Engineer: What is the target?

Analyst: RfaH, a bacterial transcriptional activator, paired here with a nanobody. Nothing is measured: all structures and effects are predictions.

Engineer: The target sequence is: MKHWYVVYTQANGENLAALHLRRQGYEVYLPRYSKVVSHARYLKKVLRPLFQRYLFVSLDIETELWRSINNTLGVTHLVSGGDKPVPVPDSIVEQLQSREDDYGLIPLAEPRFTPGQQLEVVDGPLALSNVLFKKLTDNERVVVLIELLGREVQATIPIKSVAAA

The starting nanobody, numbered sequentially like the target, is: EVQLVESGGGLVQAGGSLRLFCAASGFTFDVSNFAWLRQAPGKRREWVALISDSGVSLYADSVKDRFTISRDNAKNTVSLQMNSLKPEDTAIYFCARLDESGRFLWGQGTQVTVSS

Predicted complex (target, then binder):
């Protein structure tokens, strides 16, 4: 019977390991989230593993040649709780998969605010403005709506720069 | 030396609350993933809750909405807030960690007993 197991990867090797394990015919799950990073003059959306250096592989360790996993490019080893691989409860993988959005990504952090909630900007160039919460972009920034001259304008500001009004 | 030390167990009446702590030392806490597991007498060890290094929390269905896992990276502790406790929650609770070398590490456990 197949169960989910944990693979420990090389540093930054999660995607490489997933690729090569899939090429060998293993069923692999690498949960990821998106993070917006600001660098110099532009914002960039990057995908990060939810668990750094870990991914899941579905195996029947009684019938499959699972030792080849340890020799897969990007893989350090299959995680053991002693001398044998330790299965993960299926509910962990199921919960992660059920939390994926339409793009297959895990949303981070519970929202501190609800859409349409009024917030006050507490620092920065928009300080003292009242704004409406629209969404999180990541754990660090929020998209807000601010009224200027009768028009709504969308702005992305640090979450630490807002508070409930 | 890598150590996980659980504390906060004890006897509590059904419907009560208890908070468990796991003190971690000897490794880089902020890049580690942690779990709470429990084992009742004569039963297999089962997972209770997990928290990722990115702060995502997962729960077994039997404890969802009653238990909360959290981490304090400044104090190198993981905690498990247990509310609305039931006699079925009686078990030894273990803190577990996947270390930076990809191995499971376990604490010695702390006993939680819920009387009816």

Where does it sit?

Analyst: CDR2 covers the target's Leu50 and Phe51 and the helix bearing Gln95, Leu96 and Arg99. CDR3 makes backbone hydrogen bonds to the target's Tyr8, Tyr54 and His77.

Engineer: Say we put Leu58Val into the binder. Gain, loss or no real change?

Analyst: No real predicted change. The shorter CDR2 side chain still meets the target's Gln95 and Leu96 and adds Ile92, so either residue seems to fit. We keep the starting design.

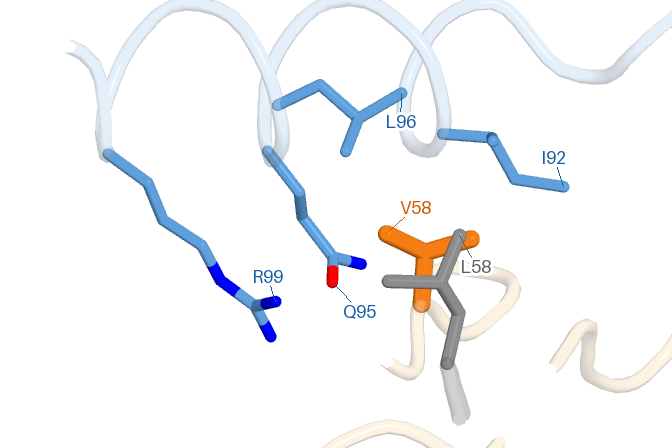
Leu58Val near the target's Ile92, Gln95 and Leu96, with the old side chain gray, the new orange and target residues blue. The close-ups each come from a single predicted structure, whose polar contacts are dashed; some don't hold up in repeat predictions, and the text doesn't count them.

Engineer: Does the Asn33Tyr candidate bind more tightly?

Analyst: No, predicted binding is weaker. This CDR1 asparagine only grazes the target's Phe51 and Tyr54. With tyrosine there is no reliable placement, perhaps because the ring lacks room.

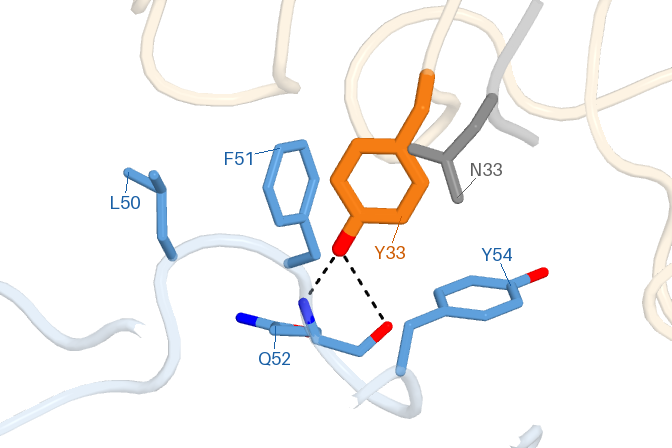
Asn33Tyr near the target's Phe51 and Tyr54.

Engineer: Verdict on Asp53Leu/Gly102Val?

Analyst: Strongly detrimental in the model. Asp53 in CDR2 brushes the target's Leu50 and Gln52, while Gly102 in CDR3 hydrogen-bonds through its backbone to the target's His77. The candidate's position is uncertain, and either replacement could be responsible.

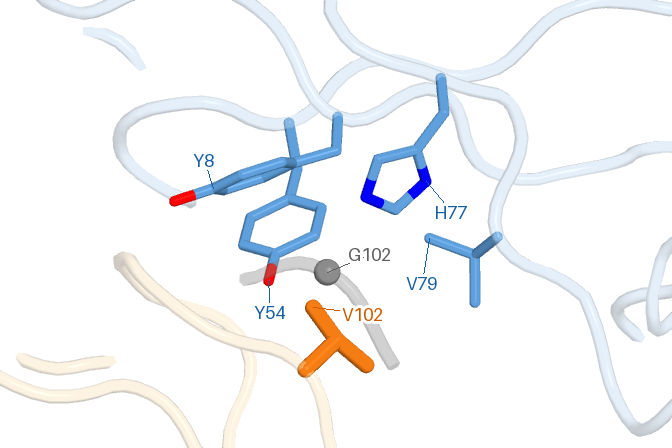
Gly102Val near the target's Tyr8 and His77.

Engineer: Is Ser52Asp/Ser57Asp likely to make the binder stickier?

Analyst: No, it is expected to be far less sticky. In CDR2, Ser52 rests against the target's Phe51 and Ser57 makes a backbone hydrogen bond to its Arg99. No dependable complex emerges, possibly because burying carboxylates is costly.

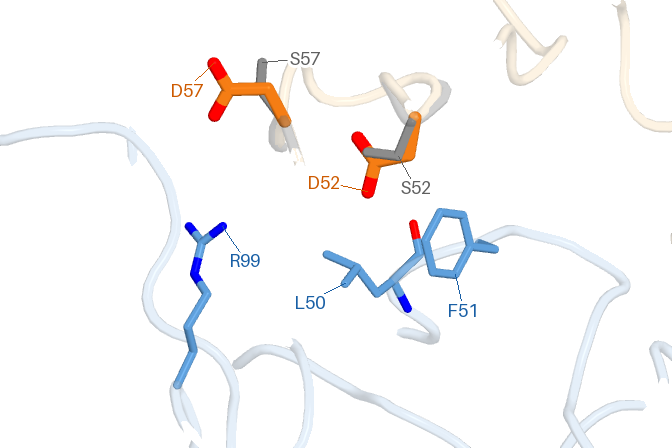
Ser52Asp/Ser57Asp overlaid on the earlier pose, near the target's Phe51 and Arg99.

Engineer: Tell me plainly whether Tyr59Asn/Glu100Asp helps or harms.

Analyst: It harms predicted binding. Tyr59 in CDR2 and Glu100 in CDR3 make backbone hydrogen bonds to the target's Gln95 and Tyr8, respectively. The candidate has no trustworthy pose, and those contacts don't explain why.

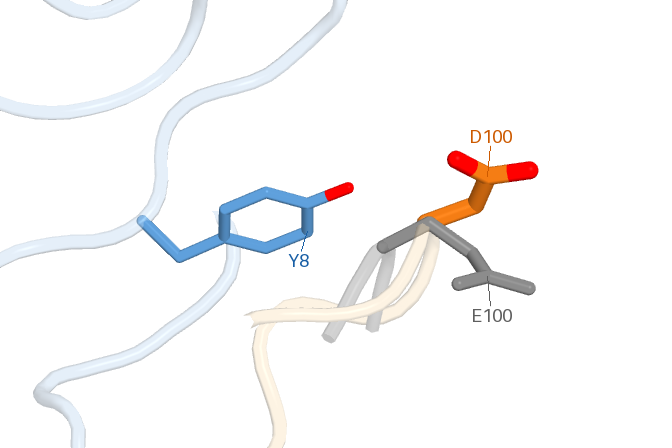
Glu100Asp beside the target's Tyr8.

Engineer: With Asp99Glu/Gly102Ser, gain or loss?

Analyst: A predicted loss. These CDR3 positions make backbone hydrogen bonds to the target's Tyr54 and His77. Both grow only a little, yet the placement becomes unreliable, suggesting a loop sensitive to shape.

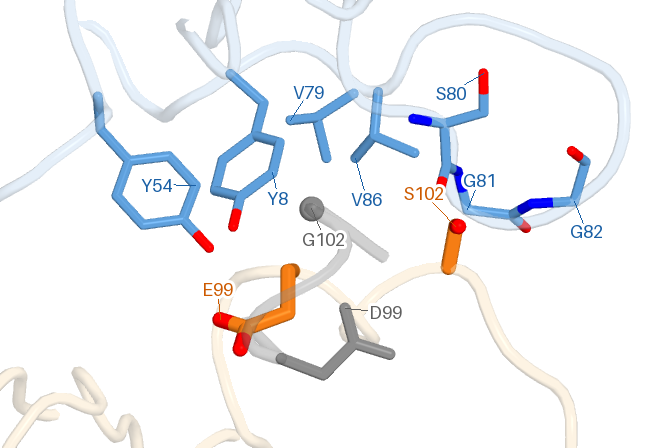
Asp99Glu/Gly102Ser overlaid on the earlier pose, near the target's Tyr8, Tyr54 and Val79.

Engineer: Does Gly102Asn alone bind more tightly than the best design so far?

Analyst: No, modelled binding weakens, and the pose with its bond to the target's His77 is no longer assured. This isolates position 102, which may need glycine's small size or backbone freedom.

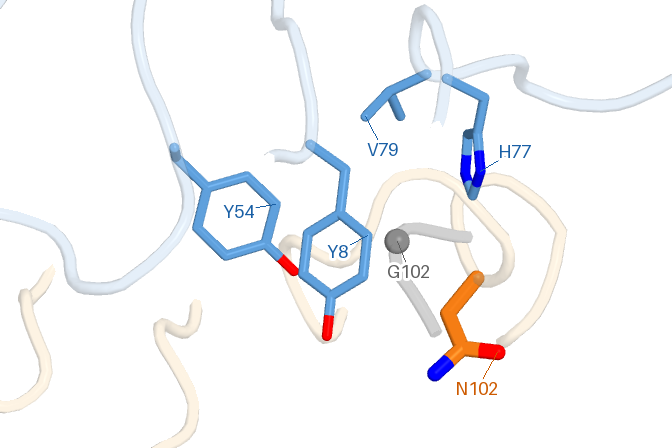
Gly102Asn overlaid on the earlier pose, near the target's Tyr8 and His77.

Engineer: Verdict on Ser54Tyr/Asp99Arg?

Analyst: Predicted to be highly detrimental. Ser54 in CDR2 skims the target's Leu50 and Leu108, and Asp99 holds the backbone bond to its Tyr54. The candidate finds no convincing position. Added bulk or reversed charge could be the cause.

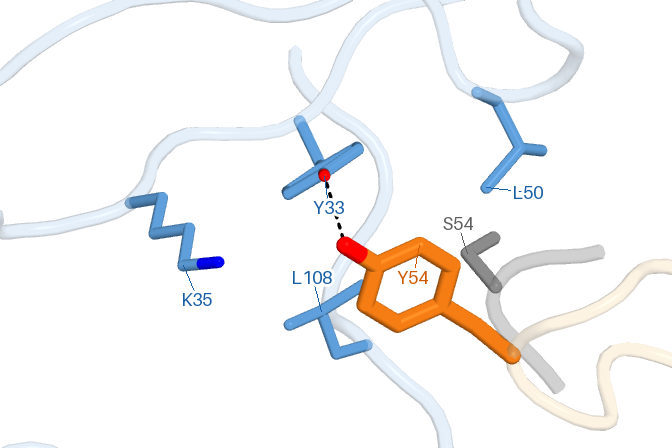
Ser54Tyr near the target's Tyr33, Leu50 and Leu108.

Engineer: Is Leu58Val/Glu100Pro likely to be stickier?

Analyst: Yes, predicted stickier, and it becomes the best design so far. Val58 again adds the target's Ile92. Pro100 trades the backbone bond to the target's Tyr8 for contact with its Gln52. Since Leu58Val alone is neutral, proline probably supplies the gain, perhaps by stiffening CDR3.

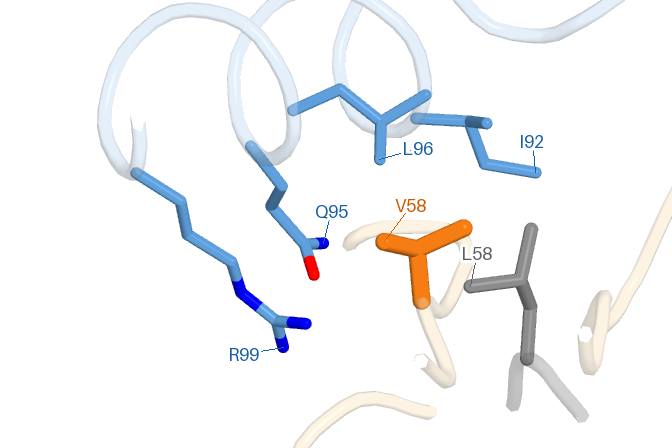
Leu58Val near the target's Ile92, Gln95 and Leu96.

Engineer: Does Asn33Leu/Gly102Ile help or harm that design?

Analyst: It harms predicted binding greatly. The binder's Asn33 now lies against the target's Phe51, and Gly102 makes its backbone bond to the target's Tyr8. The replacements leave the pose unresolved, consistent with a need for glycine, though leucine may contribute.

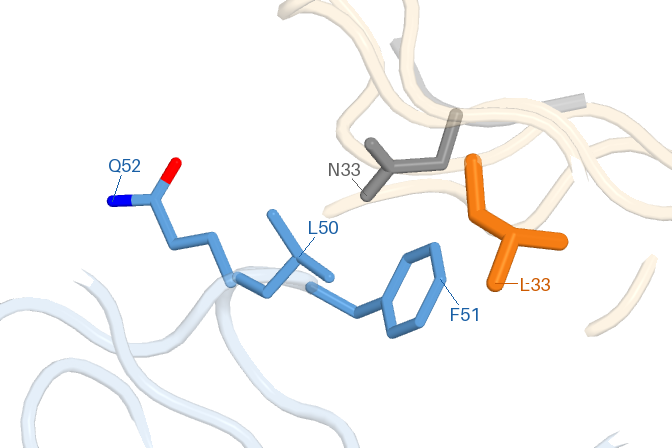
Asn33Leu near the target's Phe51 and Gln52.

Engineer: Say we try Ile51Val. Any change?

Analyst: No real change is predicted. Either CDR2 residue only grazes the target's Phe51, so the missing carbon seems unimportant. We keep isoleucine.

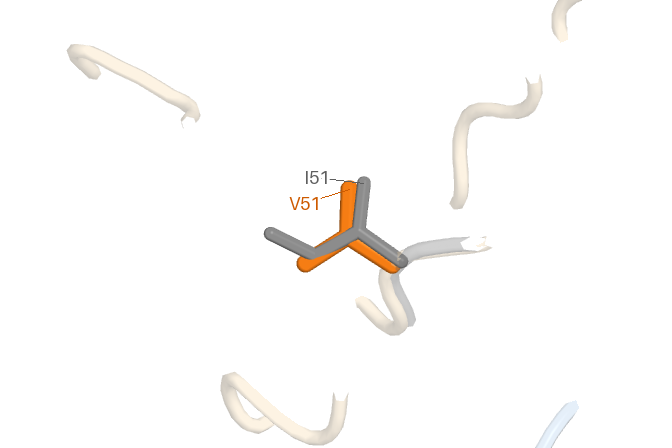
Ile51Val, with no target residue close enough to be drawn.

Engineer: Does Val31Ser bind more tightly?

Analyst: No, computed binding is essentially unchanged. Neither residue at this CDR1 position makes lasting contact with the target, and valine stays.

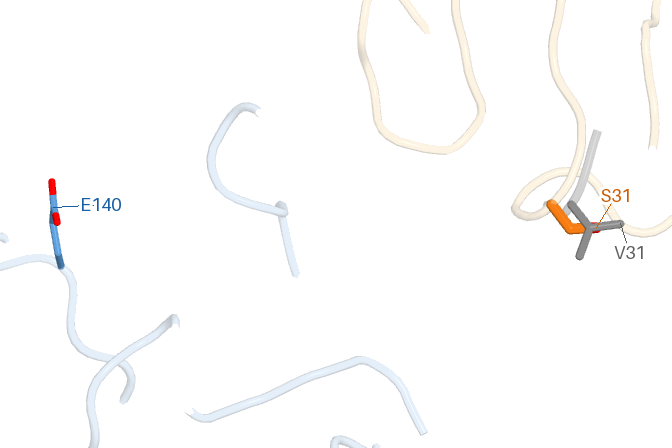
Val31Ser with the target's Glu140.

Engineer: Verdict on Phe104Trp?

Analyst: Detrimental, by prediction. Phe104 in CDR3 sits against the target's Tyr54 and Val79, whereas tryptophan meets its Ile92 in a shifted pose. The framework's Asp61 loses its backbone bond to the target's Ser91, and Lys64 leaves the target's Gln95. The larger ring apparently doesn't fit the original spot.

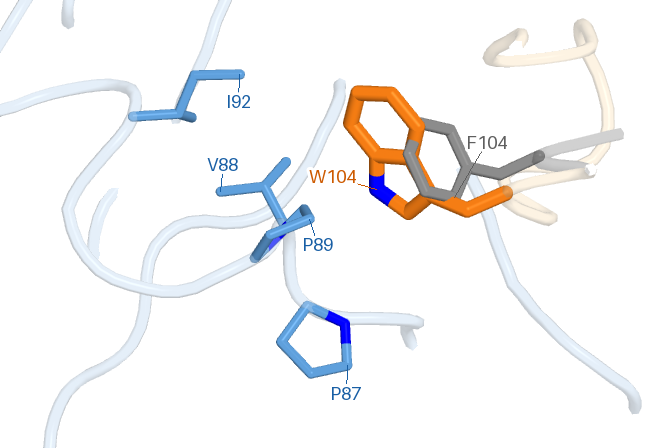
Phe104Trp near the target's Pro89 and Ile92, with the earlier binder overlaid on the candidate's pose.

Engineer: Is Val58Ile/Phe104Leu likely to be stickier?

Analyst: No, it is expected to be less sticky. Ile58 retains the target's Ile92, Gln95 and Leu96, but Leu104 loses the target's Tyr54 and scarcely reaches its Val79. That points toward the missing ring, although neither replacement is tested alone.

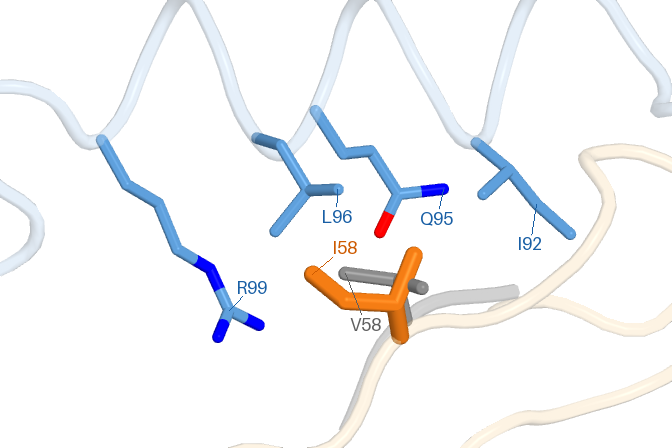
Val58Ile near the target's Ile92, Gln95 and Leu96.

Engineer: Plainly, does Val31Ala/Val56Arg help or harm?

Analyst: It does large predicted harm. Val31 has no stable partner, while Val56 in CDR2 nestles against the target's Leu50 and Ile106. The candidate can't be placed reliably. I suspect arginine, a long charged residue on a hydrophobic patch.

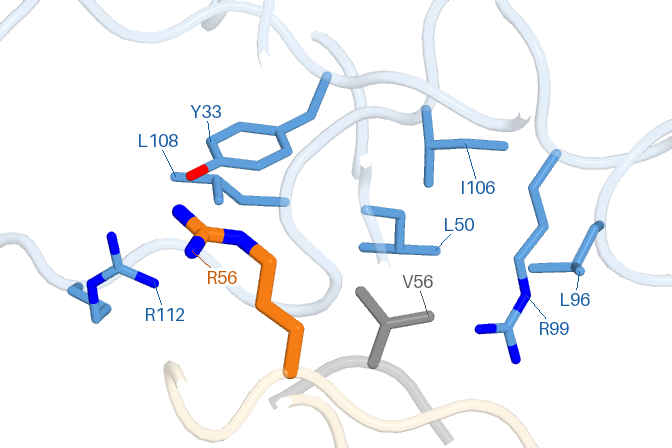
Val56Arg near the target's Leu50, Arg99 and Ile106.

Engineer: And Leu50Pro/Gly102Pro: gain, loss or no real change?

Analyst: A loss in the model. The binder's Pro50, in CDR2, still touches the target's Phe51 and Ile92, but position 102 loses its bond to the target's Tyr8. Proline has no backbone NH to donate and restricts shape, which could matter at either position.

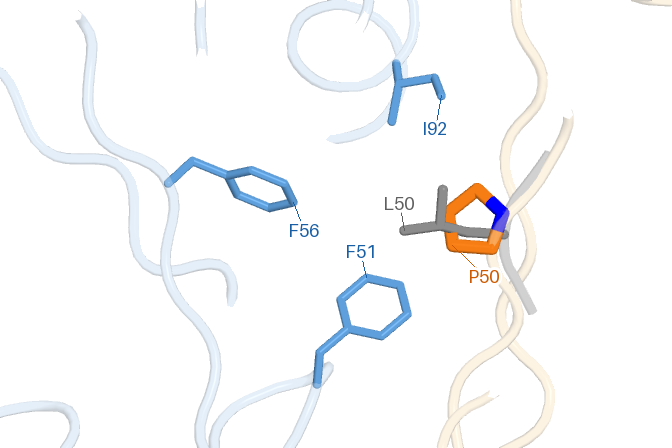
Leu50Pro near the target's Phe51 and Ile92.

Engineer: Does Ser54Thr bind more tightly?

Analyst: Yes, it is predicted to, and becomes the best design so far. Serine by now contacts the target's Leu108. Threonine keeps that and reaches the target's Tyr33, so its extra methyl plausibly fills a small gap.

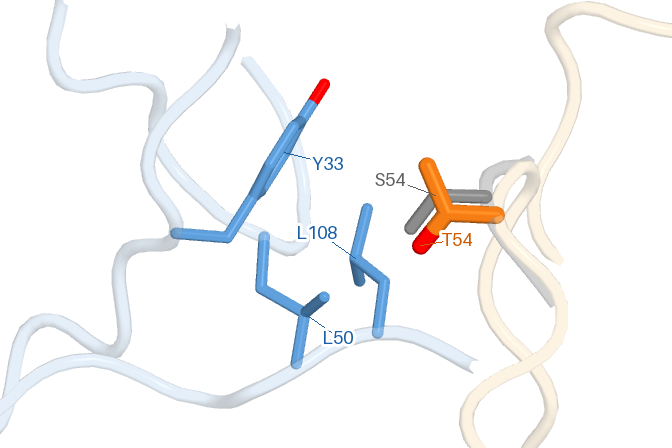
Ser54Thr near the target's Tyr33 and Leu108.

Engineer: Verdict on Val31Glu/Arg103Glu?

Analyst: Predicted beneficial, so both carry forward. Glu31 makes no steady contact, and position 103 in CDR3 goes from brushing the target's Tyr54 to brushing its Tyr8. The framework's Trp47 leaves the target's Pro89 and hydrogen-bonds to its Val86 backbone. The binder's Leu50 and Pro100 also register contacts with the target's Ile92 and Gln52, respectively. The glutamates' own contacts don't explain the gain, and neither gets sole credit.

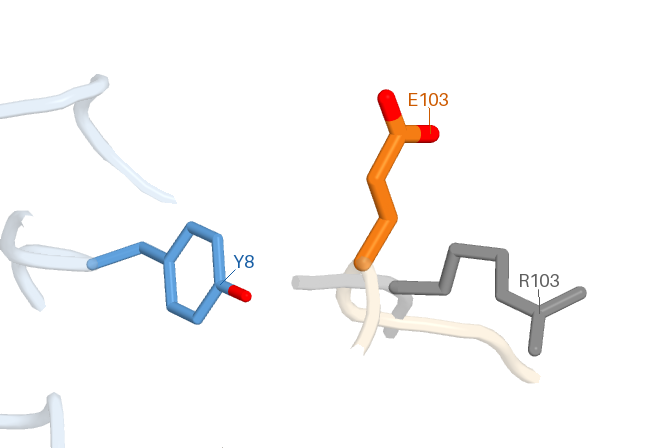
Arg103Glu beside the target's Tyr8.

Engineer: Which design is best overall?

Analyst: That one, carrying Val31Glu/Ser54Thr/Leu58Val/Glu100Pro/Arg103Glu. It has a confident modelled interface and far better predicted binding than the start.

Its sequence is: EVQLVESGGGLVQAGGSLRLFCAASGFTFDESNFAWLRQAPGKRREWVALISDTGVSVYADSVKDRFTISRDNAKNTVSLQMNSLKPEDTAIYFCARLDPSGEFLWGQGTQVTVSS

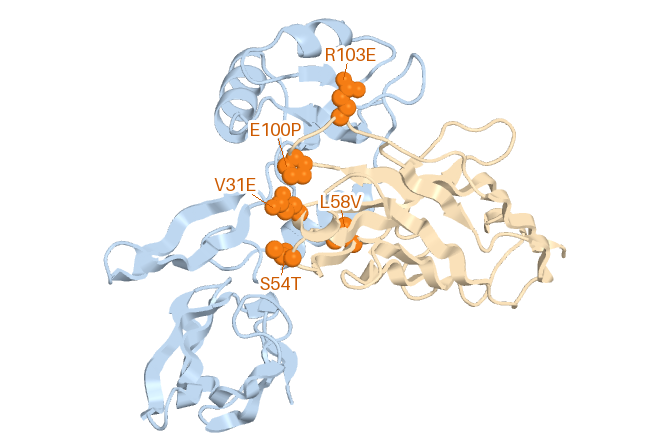
The final complex, with the target pale blue, the binder pale orange and replaced side chains as orange spheres.

Engineer: What does this target want from a binder?

Analyst: The predictions favor compact, uncharged CDR2 side chains along its hydrophobic surface. That means the binder's Leu50 and Ser52 on the target's Phe51, Thr54 against the target's Tyr33 and Leu108, Val56 on its Leu50 and Ile106, and valine or leucine at 58 on the helix. The binder's Ser57 and Tyr59 add backbone bonds to that helix, while its Trp47 covers the target's Val6, Val86 and Val88.

In CDR3, they favor proline at 100, glycine at 102 and phenylalanine at 104, with Asp99 keeping its backbone bond to the target's Tyr54. Binder positions 31 and 51 appear tolerant.

They disfavor replacing Gly102 and putting larger rings at binder positions 33 or 104. New charges at 52, 56 or 57 also look risky, though that evidence comes only from paired replacements.